# Designing a minibinder against an archaeal dUTPase

The starting design is a 66-residue minibinder that lays its third strand alongside a strand of the target, dUTP diphosphatase from a Candidatus Pacearchaeota archaeon. All structures and outcomes here are inferred by computation rather than measured.

The target sequence: MNINSKTVKFIKKHNNATIPSRAHSSDSGYDITASDMSVVFNEKTGYISYIAYDTGISIEPPGNMYFLLYPRSSVRKYDLSLCNSVGVIDTSYRGNVVACFTPTFPTKSTDDIIIYNIGDRIAQLIPQLLLDITFEETSDINKTERDDGGFGSSGS

The starting design: MIYLSLKDKKGKKRIAEVKADKKDGLYIIKISLADNVPDSKIFKIDISFDDLEEIKEEVLKALGIN

Folding the sequences together gives this model.
């Protein structure tokens, strides 16, 4: 199957798992919903290390497609930051899709922070075309008008 | 592993399966929804889903994890 098919197979690992969806066909991201959550504490300090939201789905994209996992804009209303800034879900990954968040300030209790819950849309998947490239080392690269300030080019 | 009766954001009663684990310097409290659980197996009822600290305390207490 090629990228033009626009079909991504998925399986539900949990009965309450939700298919990824978007509100508008012009949106680049497909919302994913938490079916499970785990609160992970540092044993030595007692602080929350991260909160993991498992979507309960696994995906099988076509061979030249992969996904980026991004926060939703709603995250600004929560005391959470997506771990690793952006997740990469490689074409061959078949594990559950999980979004992990770090509290925005140190805490030992979820009562102290505003978090996503089971059933919330917690992140989004953005499909990407997998490009096959070769890096070539060189001693010099071309200059552009934006290069290091465009001296002598503007006429001003 | 324990079962708790919870209310979701819309006030709907749900049953949660709660697991705890301790490994690699971490405590892990996993919460998932469960269906068709006999009332006799439900450890506590009427905990709010938004009160995860209470769930943590009940789970740690019930499983003997400090």
């Amino acid at each position: 199957m090629n990228i033009n098919s626009k079909t991504v197979k998925f399986i539900k690992k949990h009965n309450n798992a939700t298919i990824p969806s978007r509100a508008h066909s012009s949106d680049s991201g497909y919302d994913i919903t938490a079916s499970d959550m785990s609160v992970v504490f540092n044993e030595k300090t007692g602080y929350i290390s991260y909160i993991a939201y498992d979507t309960g789905i696994s995906i099988e994209p076509p061979g030249n497609m992969y996904f980026l996992l991004y926060p939703r804009s709603s995250v600004r209303k929560y005391d959470l930051s997506l771990c690793n800034s952006v997740g990469v879900i490689d074409t061959s990954y078949r594990g559950n899709v999980v979004a992990c968040f770090t509290p925005t300030f140190p805490t030992k209790s979820t009562d102290d922070i505003i978090i996503y819950n089971i059933g919330d849309r917690i992140a989004q998947l953005i499909p990407q075309l997998l490009l096959d490239i070769t890096f070539e080392e060189t001693s010099d690269i071309n200059k552009t008008e934006r290069d290091d300030g465009g001296f002598g080019s503007s006429g001003s | 592993m324990i079962y708790l009766s919870l209310k979701d954001k819309k006030g709907k009663k749900r049953i949660a399966e709660v697991k705890a684990d301790k490994k690699d310097g971490l405590y892990i409290i996993k919460i998932s929804l469960a269906d068709n659980v006999p009332d006799s197996k439900i450890f506590k009822i009427d905990i709010s889903f938004d009160d995860l600290e209470e769930i943590k305390e009940e789970v740690l207490k019930a499983l003997g994890i400090n």

Binder Gly25, Tyr27, Ile29 and Ile31 make backbone hydrogen bonds with target Glu43, Phe41, Val39 and Met37, respectively. Nearby, a binder loop and the start of its helix meet the target between Ser109 and Ile118.

Each candidate is built on the working design, the best so far, and compared with it. Substitutions are always in the binder, and target residues are marked as such.

## Strand 3 and its neighbors

Do Gly25 to Gln and Ile31 to Tyr help, hurt or make no difference? Gly25 pairs with target Glu43, while Ile31 pairs with target Met37 and packs against it and Ile118. They are predicted to hurt badly, leaving no reliable placement for the binder. Extra bulk at either end of the pairing may keep the backbones apart.

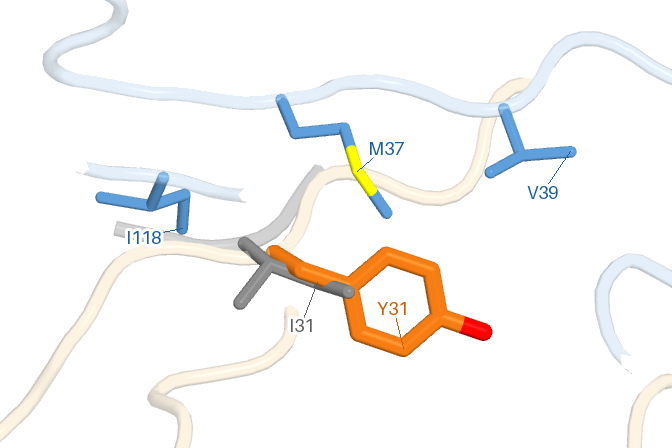
Ile31 to Tyr near target Met37, Val39 and Ile118, with the old side chain gray, the new one orange and target residues blue. Each close-up shows one of several predicted models, with close polar atoms joined by dashes; the text follows the consensus of the predictions, so the two can differ.

Do Tyr27 to Asn and Leu52 to Ala compromise recognition? Tyr27 rests on target Phe41 and Glu43, and Leu52 grazes target Met37, Thr110 and Asn117. Yes, predicted recognition suffers severely. No dependable complex emerges, so contacts offer no explanation, though shrinking Leu52 might loosen the binder's own packing.

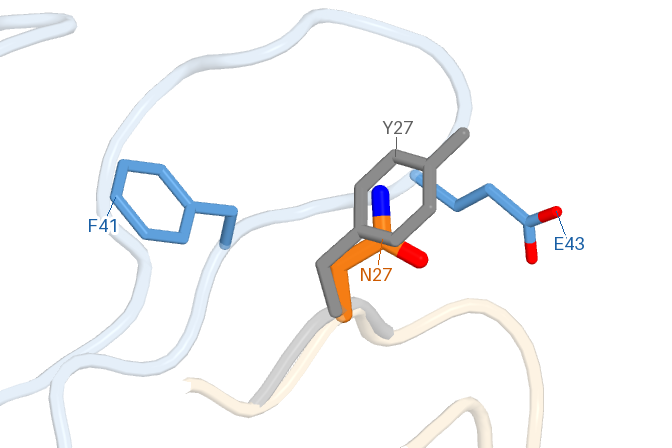
Tyr27 to Asn near target Phe41 and Glu43.

With Tyr27 to Phe and Glu57 to Lys, is binding predicted to be tighter? Tyr27 leans on target Phe41 and Glu43, while Glu57 has no steady partner. Yes, and this becomes the working design. Phe27 keeps the backbone bond and packing with target Phe41, and Lys57 makes no lasting contact. Binder Ser32 gains a hydrogen bond to target Asp36 as Lys30 loses its salt bridge there. The added positive charge may suit this acidic surface, but neither substitution is tested alone.

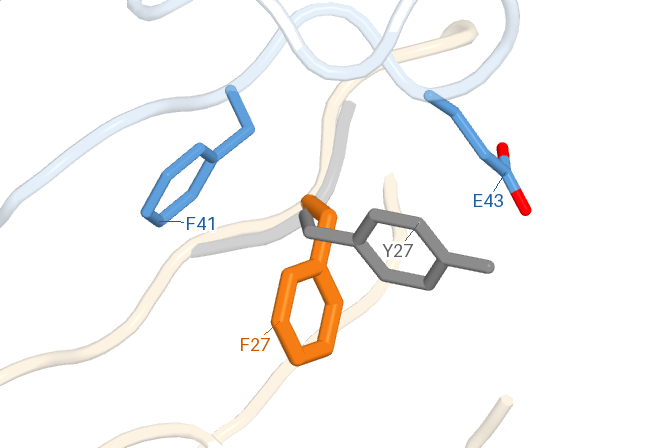
Tyr27 to Phe near target Phe41 and Glu43.

How should we rate Ser32 to Gln with Phe49 to Leu? Ser32 hydrogen-bonds to target Asp36, and Phe49 lies against target Asn117 and Ile118. The pair is predicted to hurt. Gln32 only packs on target Asp36, and Leu49 loses touch with the target. The salt bridge from binder Lys30 returns, apparently too little to replace a hydrogen bond and a ring's packing.

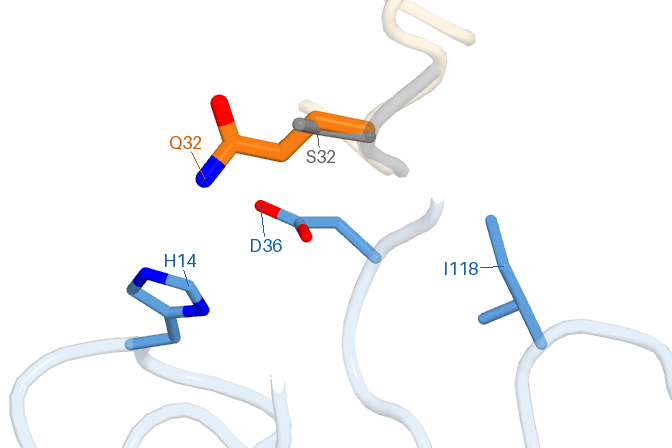
Ser32 to Gln near target His14, Asp36 and Ile118.

Is recognition compromised by Lys22 to Leu and Leu52 to Arg? Lys22 forms a salt bridge with target Glu43, and Leu52 packs on target Thr110. Yes, the prediction is poorer. Arg52 reaches target Ile115 and hydrogen-bonds to Asn117, but uncharged Leu22 can only pack against target Glu43. Losing that bridge, along with binder Ser32's hydrogen bond, may outweigh the gains.

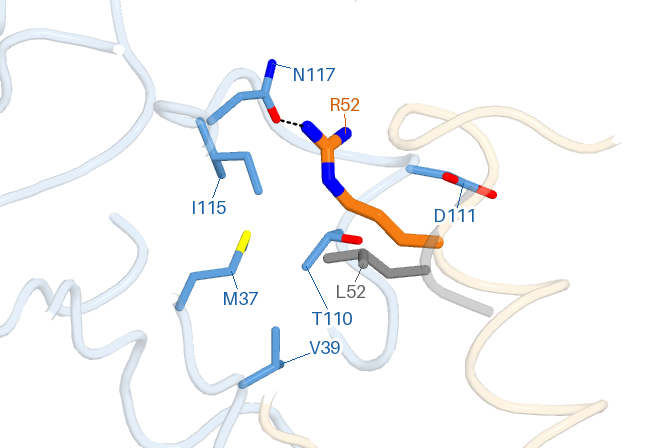
Leu52 to Arg near target Met37, Val39, Thr110, Asp111, Ile115 and Asn117.

Should we expect tighter binding from Ile2 to Leu, Leu4 to Ile and Phe27 to Lys? Only Phe27 steadily touches the target, at Phe41. No, binding is predicted to weaken. Lys27 keeps the backbone bond without the ring's packing, and the other two still make no contact. The cost could lie there or within the binder, since reshaping strand 1 side chains may disturb its fold.

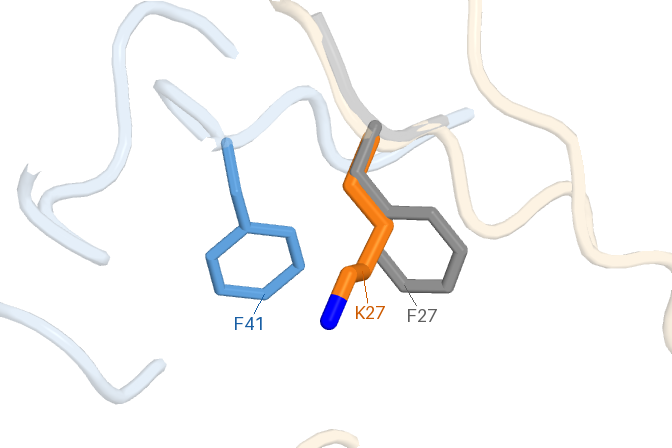
Phe27 to Lys beside target Phe41.

Are Ile31 to Glu and Leu52 to Tyr helpful, harmful or neutral? Ile31 sits against target Met37 and Ile118, and Leu52 against target Thr110. They are predicted to be very harmful, with no credible docked arrangement. A carboxylate is probably unwelcome between those greasy side chains, and the tyrosine may crowd its surroundings.

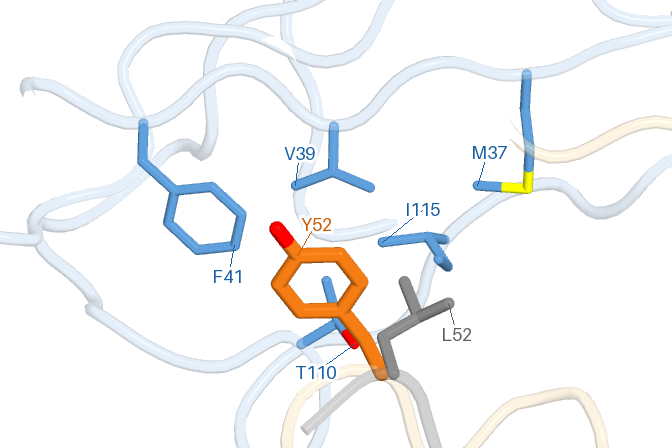
Leu52 to Tyr, with the variant laid onto the earlier pose, near target Met37, Val39, Phe41, Thr110 and Ile115.

Do Ile28 to Pro and Leu33 to Phe impair recognition? Ile28 packs on target Val40, and Leu33 on target Ile118. Yes, sharply, in the prediction. Both replacements keep those partners, so the contacts don't explain the drop. Proline lacks a backbone NH and fits poorly within strands, which makes it a plausible suspect.

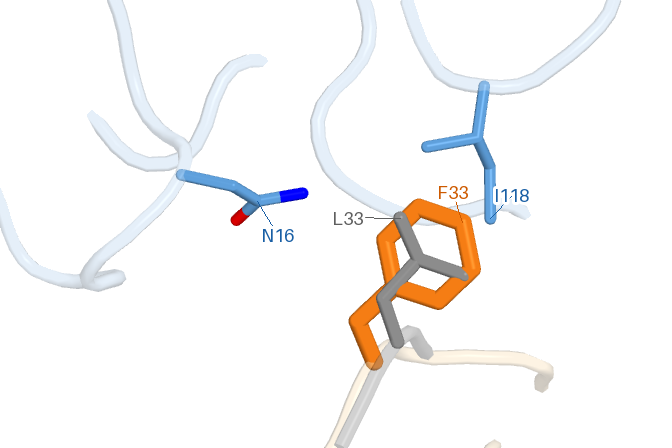
Leu33 to Phe near target Asn16 and Ile118.

Do Phe27 to Lys, Asp50 to Glu and Leu60 to Lys tighten predicted binding? Phe27 meets target Phe41, Asp50 hydrogen-bonds to target Asn117, and Leu60 has no steady target contact. No, they weaken it greatly. The binder shifts, and although Lys27 still pairs with and packs on target Phe41, Glu50 loses the hydrogen bond. A charge at position 60 may also unsettle the helix's packing within the binder.

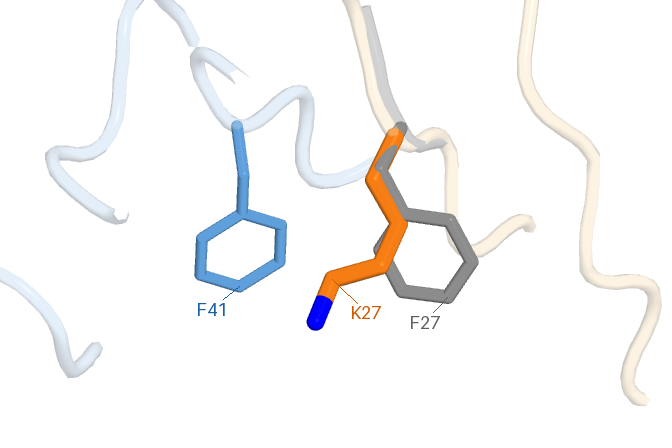
Phe27 to Lys next to target Phe41.

What is the verdict on Phe27 to Ile with Lys30 to Ile? Phe27 packs on target Phe41, and Lys30 on target Asp36. The predicted harm is large, and the binder finds no convincing position. Isoleucine generally suits strands, but at position 30 it removes a positive charge beside an acid, which may contribute.

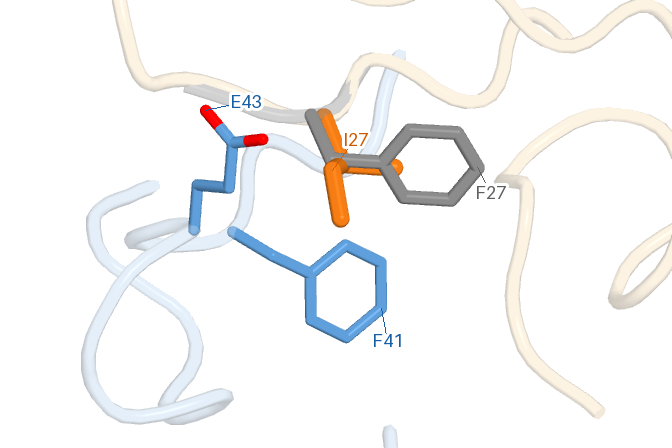
Phe27 to Ile near target Phe41 and Glu43.

## The helix and the strand's side chains

Does recognition suffer with Asp51 to Thr and Glu53 to Leu? Asp51 sits close to the like charge of target Asp111, and Glu53 packs on target Ser109. Yes, it is predicted to decline. Thr51 removes the repulsion but contacts nothing steadily, and Leu53 only brushes target Thr110 and Asp111. Binder Leu52 also leaves target Thr110, suggesting a less well seated helix.

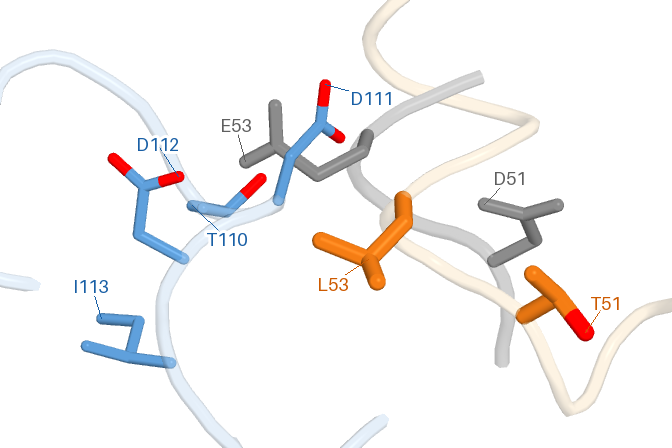
Glu53 to Leu and Asp51 to Thr, with the old binder laid onto the new pose, near target Thr110, Asp111, Asp112 and Ile113.

Would Leu26 to Gln, Ile29 to Val and Ser32 to His give a tighter predicted grip? The original residues touch target Val40, Phe41 and Asp36, respectively. No, a far looser one. Gln26 sets a polar group against target Val40, and the shorter Val29 keeps its backbone bond but loses target Phe41. His32 packs on target His14 and Asp36 without serine's hydrogen bond. Poorer hydrophobic packing is a likely contributor.

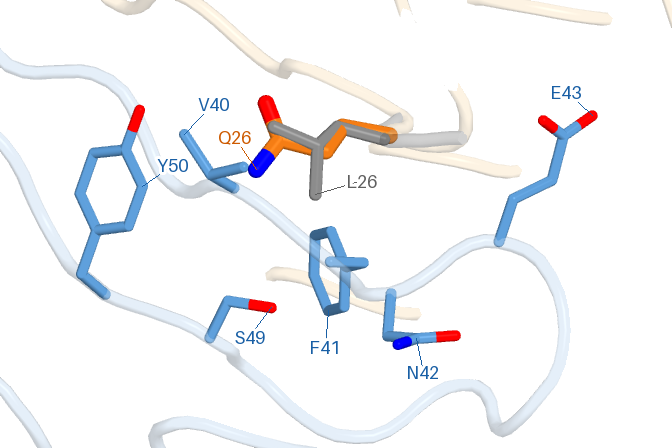
Leu26 to Gln near target Val40, Phe41, Asn42, Glu43, Ser49 and Tyr50.

Do Leu26 to Val and Ile28 to Leu help, hurt or change nothing? Both original residues rest on target Val40. They hurt the prediction heavily. Both replacements still touch that valine, Leu28 adds target Ser38, and binder Lys9 and Lys30 gain polar contacts. The contacts don't account for the result, but side-chain branching may matter here.

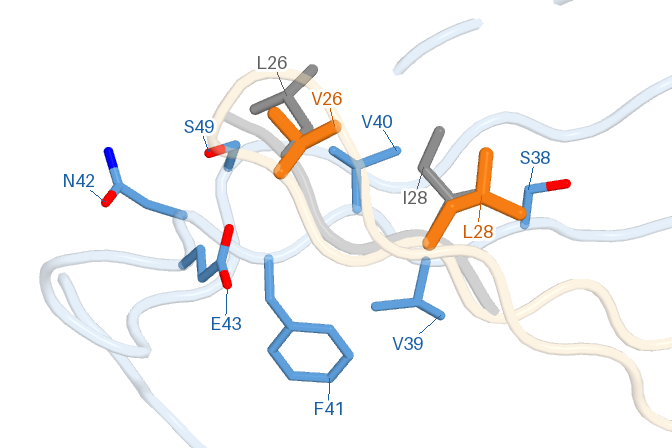
Leu26 to Val and Ile28 to Leu near target Ser38, Val39, Val40, Phe41, Asn42, Glu43 and Ser49.

## The loops and the edges of the interface

Do Gly25 to His and Glu53 to Tyr compromise recognition? Gly25 bonds to the backbone of target Glu43, and Glu53 touches target Ser109. Yes, predicted recognition falls steeply. His25 adds a hydrogen bond to target Glu43 and packs on Lys44, while Tyr53 reaches target Phe41 and hydrogen-bonds to Thr110. However, binder Lys22 loses its salt bridge, and the loop may need backbone angles that glycine adopts most easily.

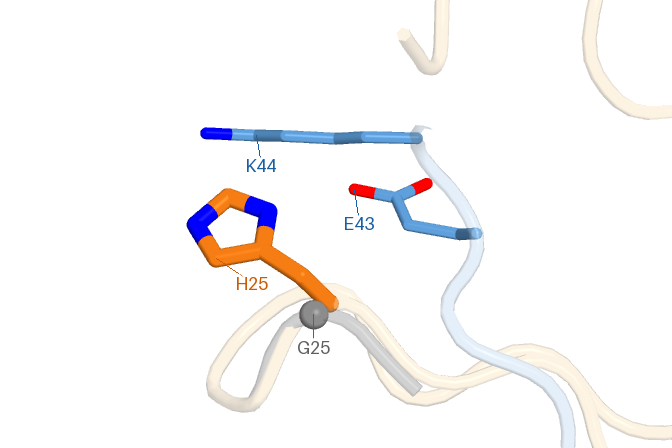
Gly25 to His near target Glu43 and Lys44.

Is binding expected to tighten with Phe43 to Glu and Ile45 to Pro? Neither of these binder loop residues has a steady target contact. Yes, and both join the working design. The new residues make no contact either. Binder Asp51 no longer sits close to target Asp111, though Ile29 loses its packing on target Phe41. The benefit is probably indirect, perhaps from a stiffer, less greasy loop.

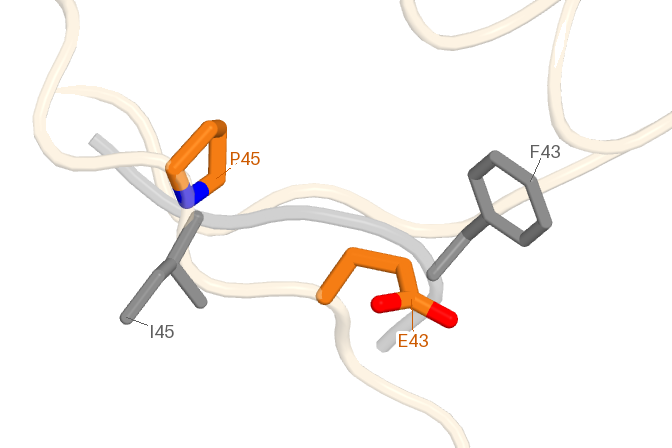
Phe43 to Glu and Ile45 to Pro, with no target residue close enough to draw.

How do Ser5 to Pro, Lys13 to Glu and Lys44 to Ile rate? None of these binder residues touches the target consistently. They are predicted to do great harm. The replacements stay out of contact, yet binder Lys9 loses its salt bridge to target Asp120, and Ile31 loses its packing on target Met37 and Ile118. Proline in strand 1 may distort the sheet that supports the interface.

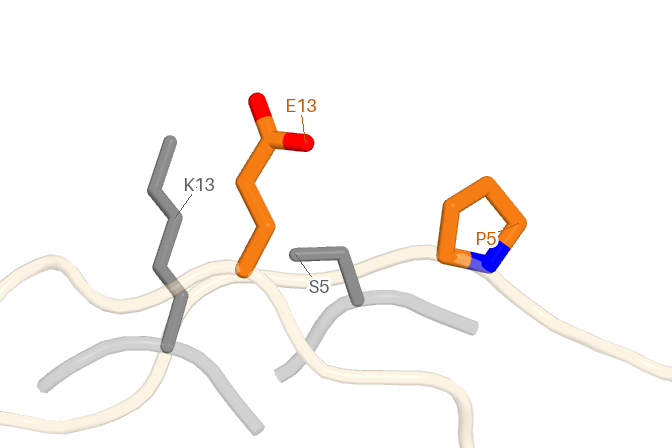
Ser5 to Pro and Lys13 to Glu, with no target residue near enough to show.

Do Phe27 to Lys, Lys41 to Glu and Glu58 to Leu undermine recognition? Phe27 pairs with and packs on target Phe41, while the other two have no steady partner. No, predicted recognition improves, and all three enter the working design. Lys27 keeps only the backbone bond, binder Glu41 makes no contact, and Leu58 packs on target Thr110. Binder Ile29 regains target Phe41 and Lys30 bridges to target Asp36, although Lys9's salt bridge, Ser32's hydrogen bond and Ile31's packing on target Met37 are lost.

Replacing an acid with leucine near target Asp111 plausibly helps, but no substitution is isolated. Lys27 also appears in two poorer candidates, so its companions evidently matter.

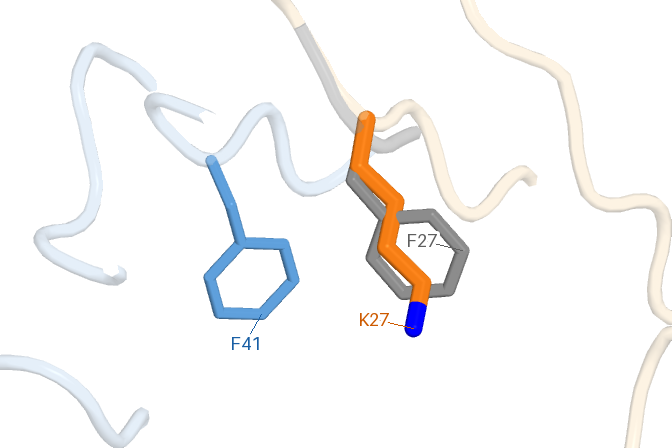
Phe27 to Lys alongside target Phe41.

Do Gly25 to Tyr and Ile28 to Trp make predicted binding tighter? Gly25 pairs with target Glu43, and Ile28 packs on target Val40. No, much weaker. The rings touch the same partners, but the backbone bond at position 25 disappears and the binder shifts. Binder Lys57 loses a salt bridge to target Asp111, while Leu58 and Lys61 lose their hold on target Thr110. The added bulk probably displaces the strand and the helix together.

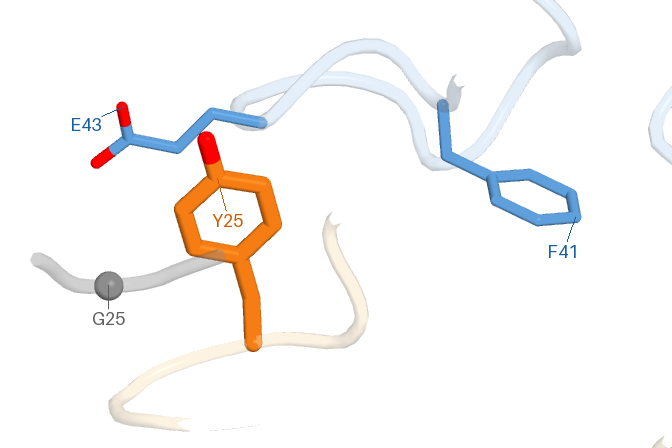
Gly25 to Tyr, with the old binder laid onto the new pose, near target Phe41 and Glu43.

## The whole interface

The best design carries Tyr27 to Lys, Lys41 to Glu, Phe43 to Glu, Ile45 to Pro, Glu57 to Lys and Glu58 to Leu. It is predicted to bind far better than the start, with a confidently modelled interface.

Its sequence: MIYLSLKDKKGKKRIAEVKADKKDGLKIIKISLADNVPDSEIEKPDISFDDLEEIKKLVLKALGIN

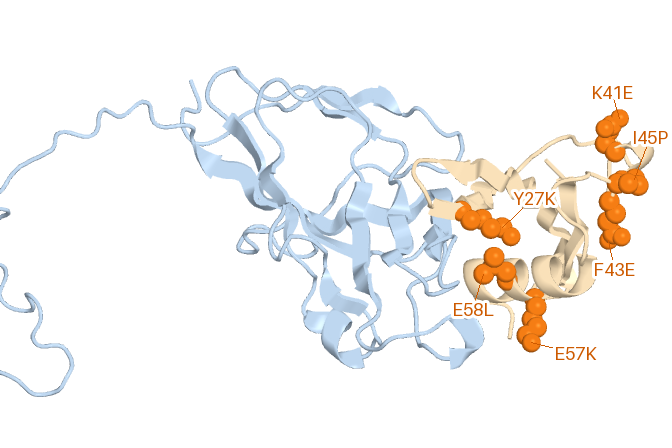
The final complex, with the target pale blue, the binder pale orange and side chains that differ from the start as orange spheres.

The predictions favor a strand paired with the target's backbone from Met37 to Glu43, through binder positions 25, 27, 29 and 31. They favor glycine at 25, Leu26 and Ile28 on target Val40, Ile29 on target Phe41, isoleucine at 31 and Leu33 on target Ile118. Position 27 can do without a ring in a suitable context.

Lysines suit the target's acids: binder Lys22 meets Glu43, Lys30 meets Asp36, and Lys57 meets Asp111. The later part of the helix supplies a second grip. There, binder Leu58 packs on target Thr110, Lys61 hydrogen-bonds to the backbone of target Thr110 and Ile113, and Ala62 and Leu63 engage target Ile118.

Since substitutions always come in groups, the cautions are inferences. The predictions disfavor proline within strands, any bulk at 25, a ring or charge at 31, and even conservative changes around target Val40. They favor keeping the strand pairing and its snug packing over simply adding contacts.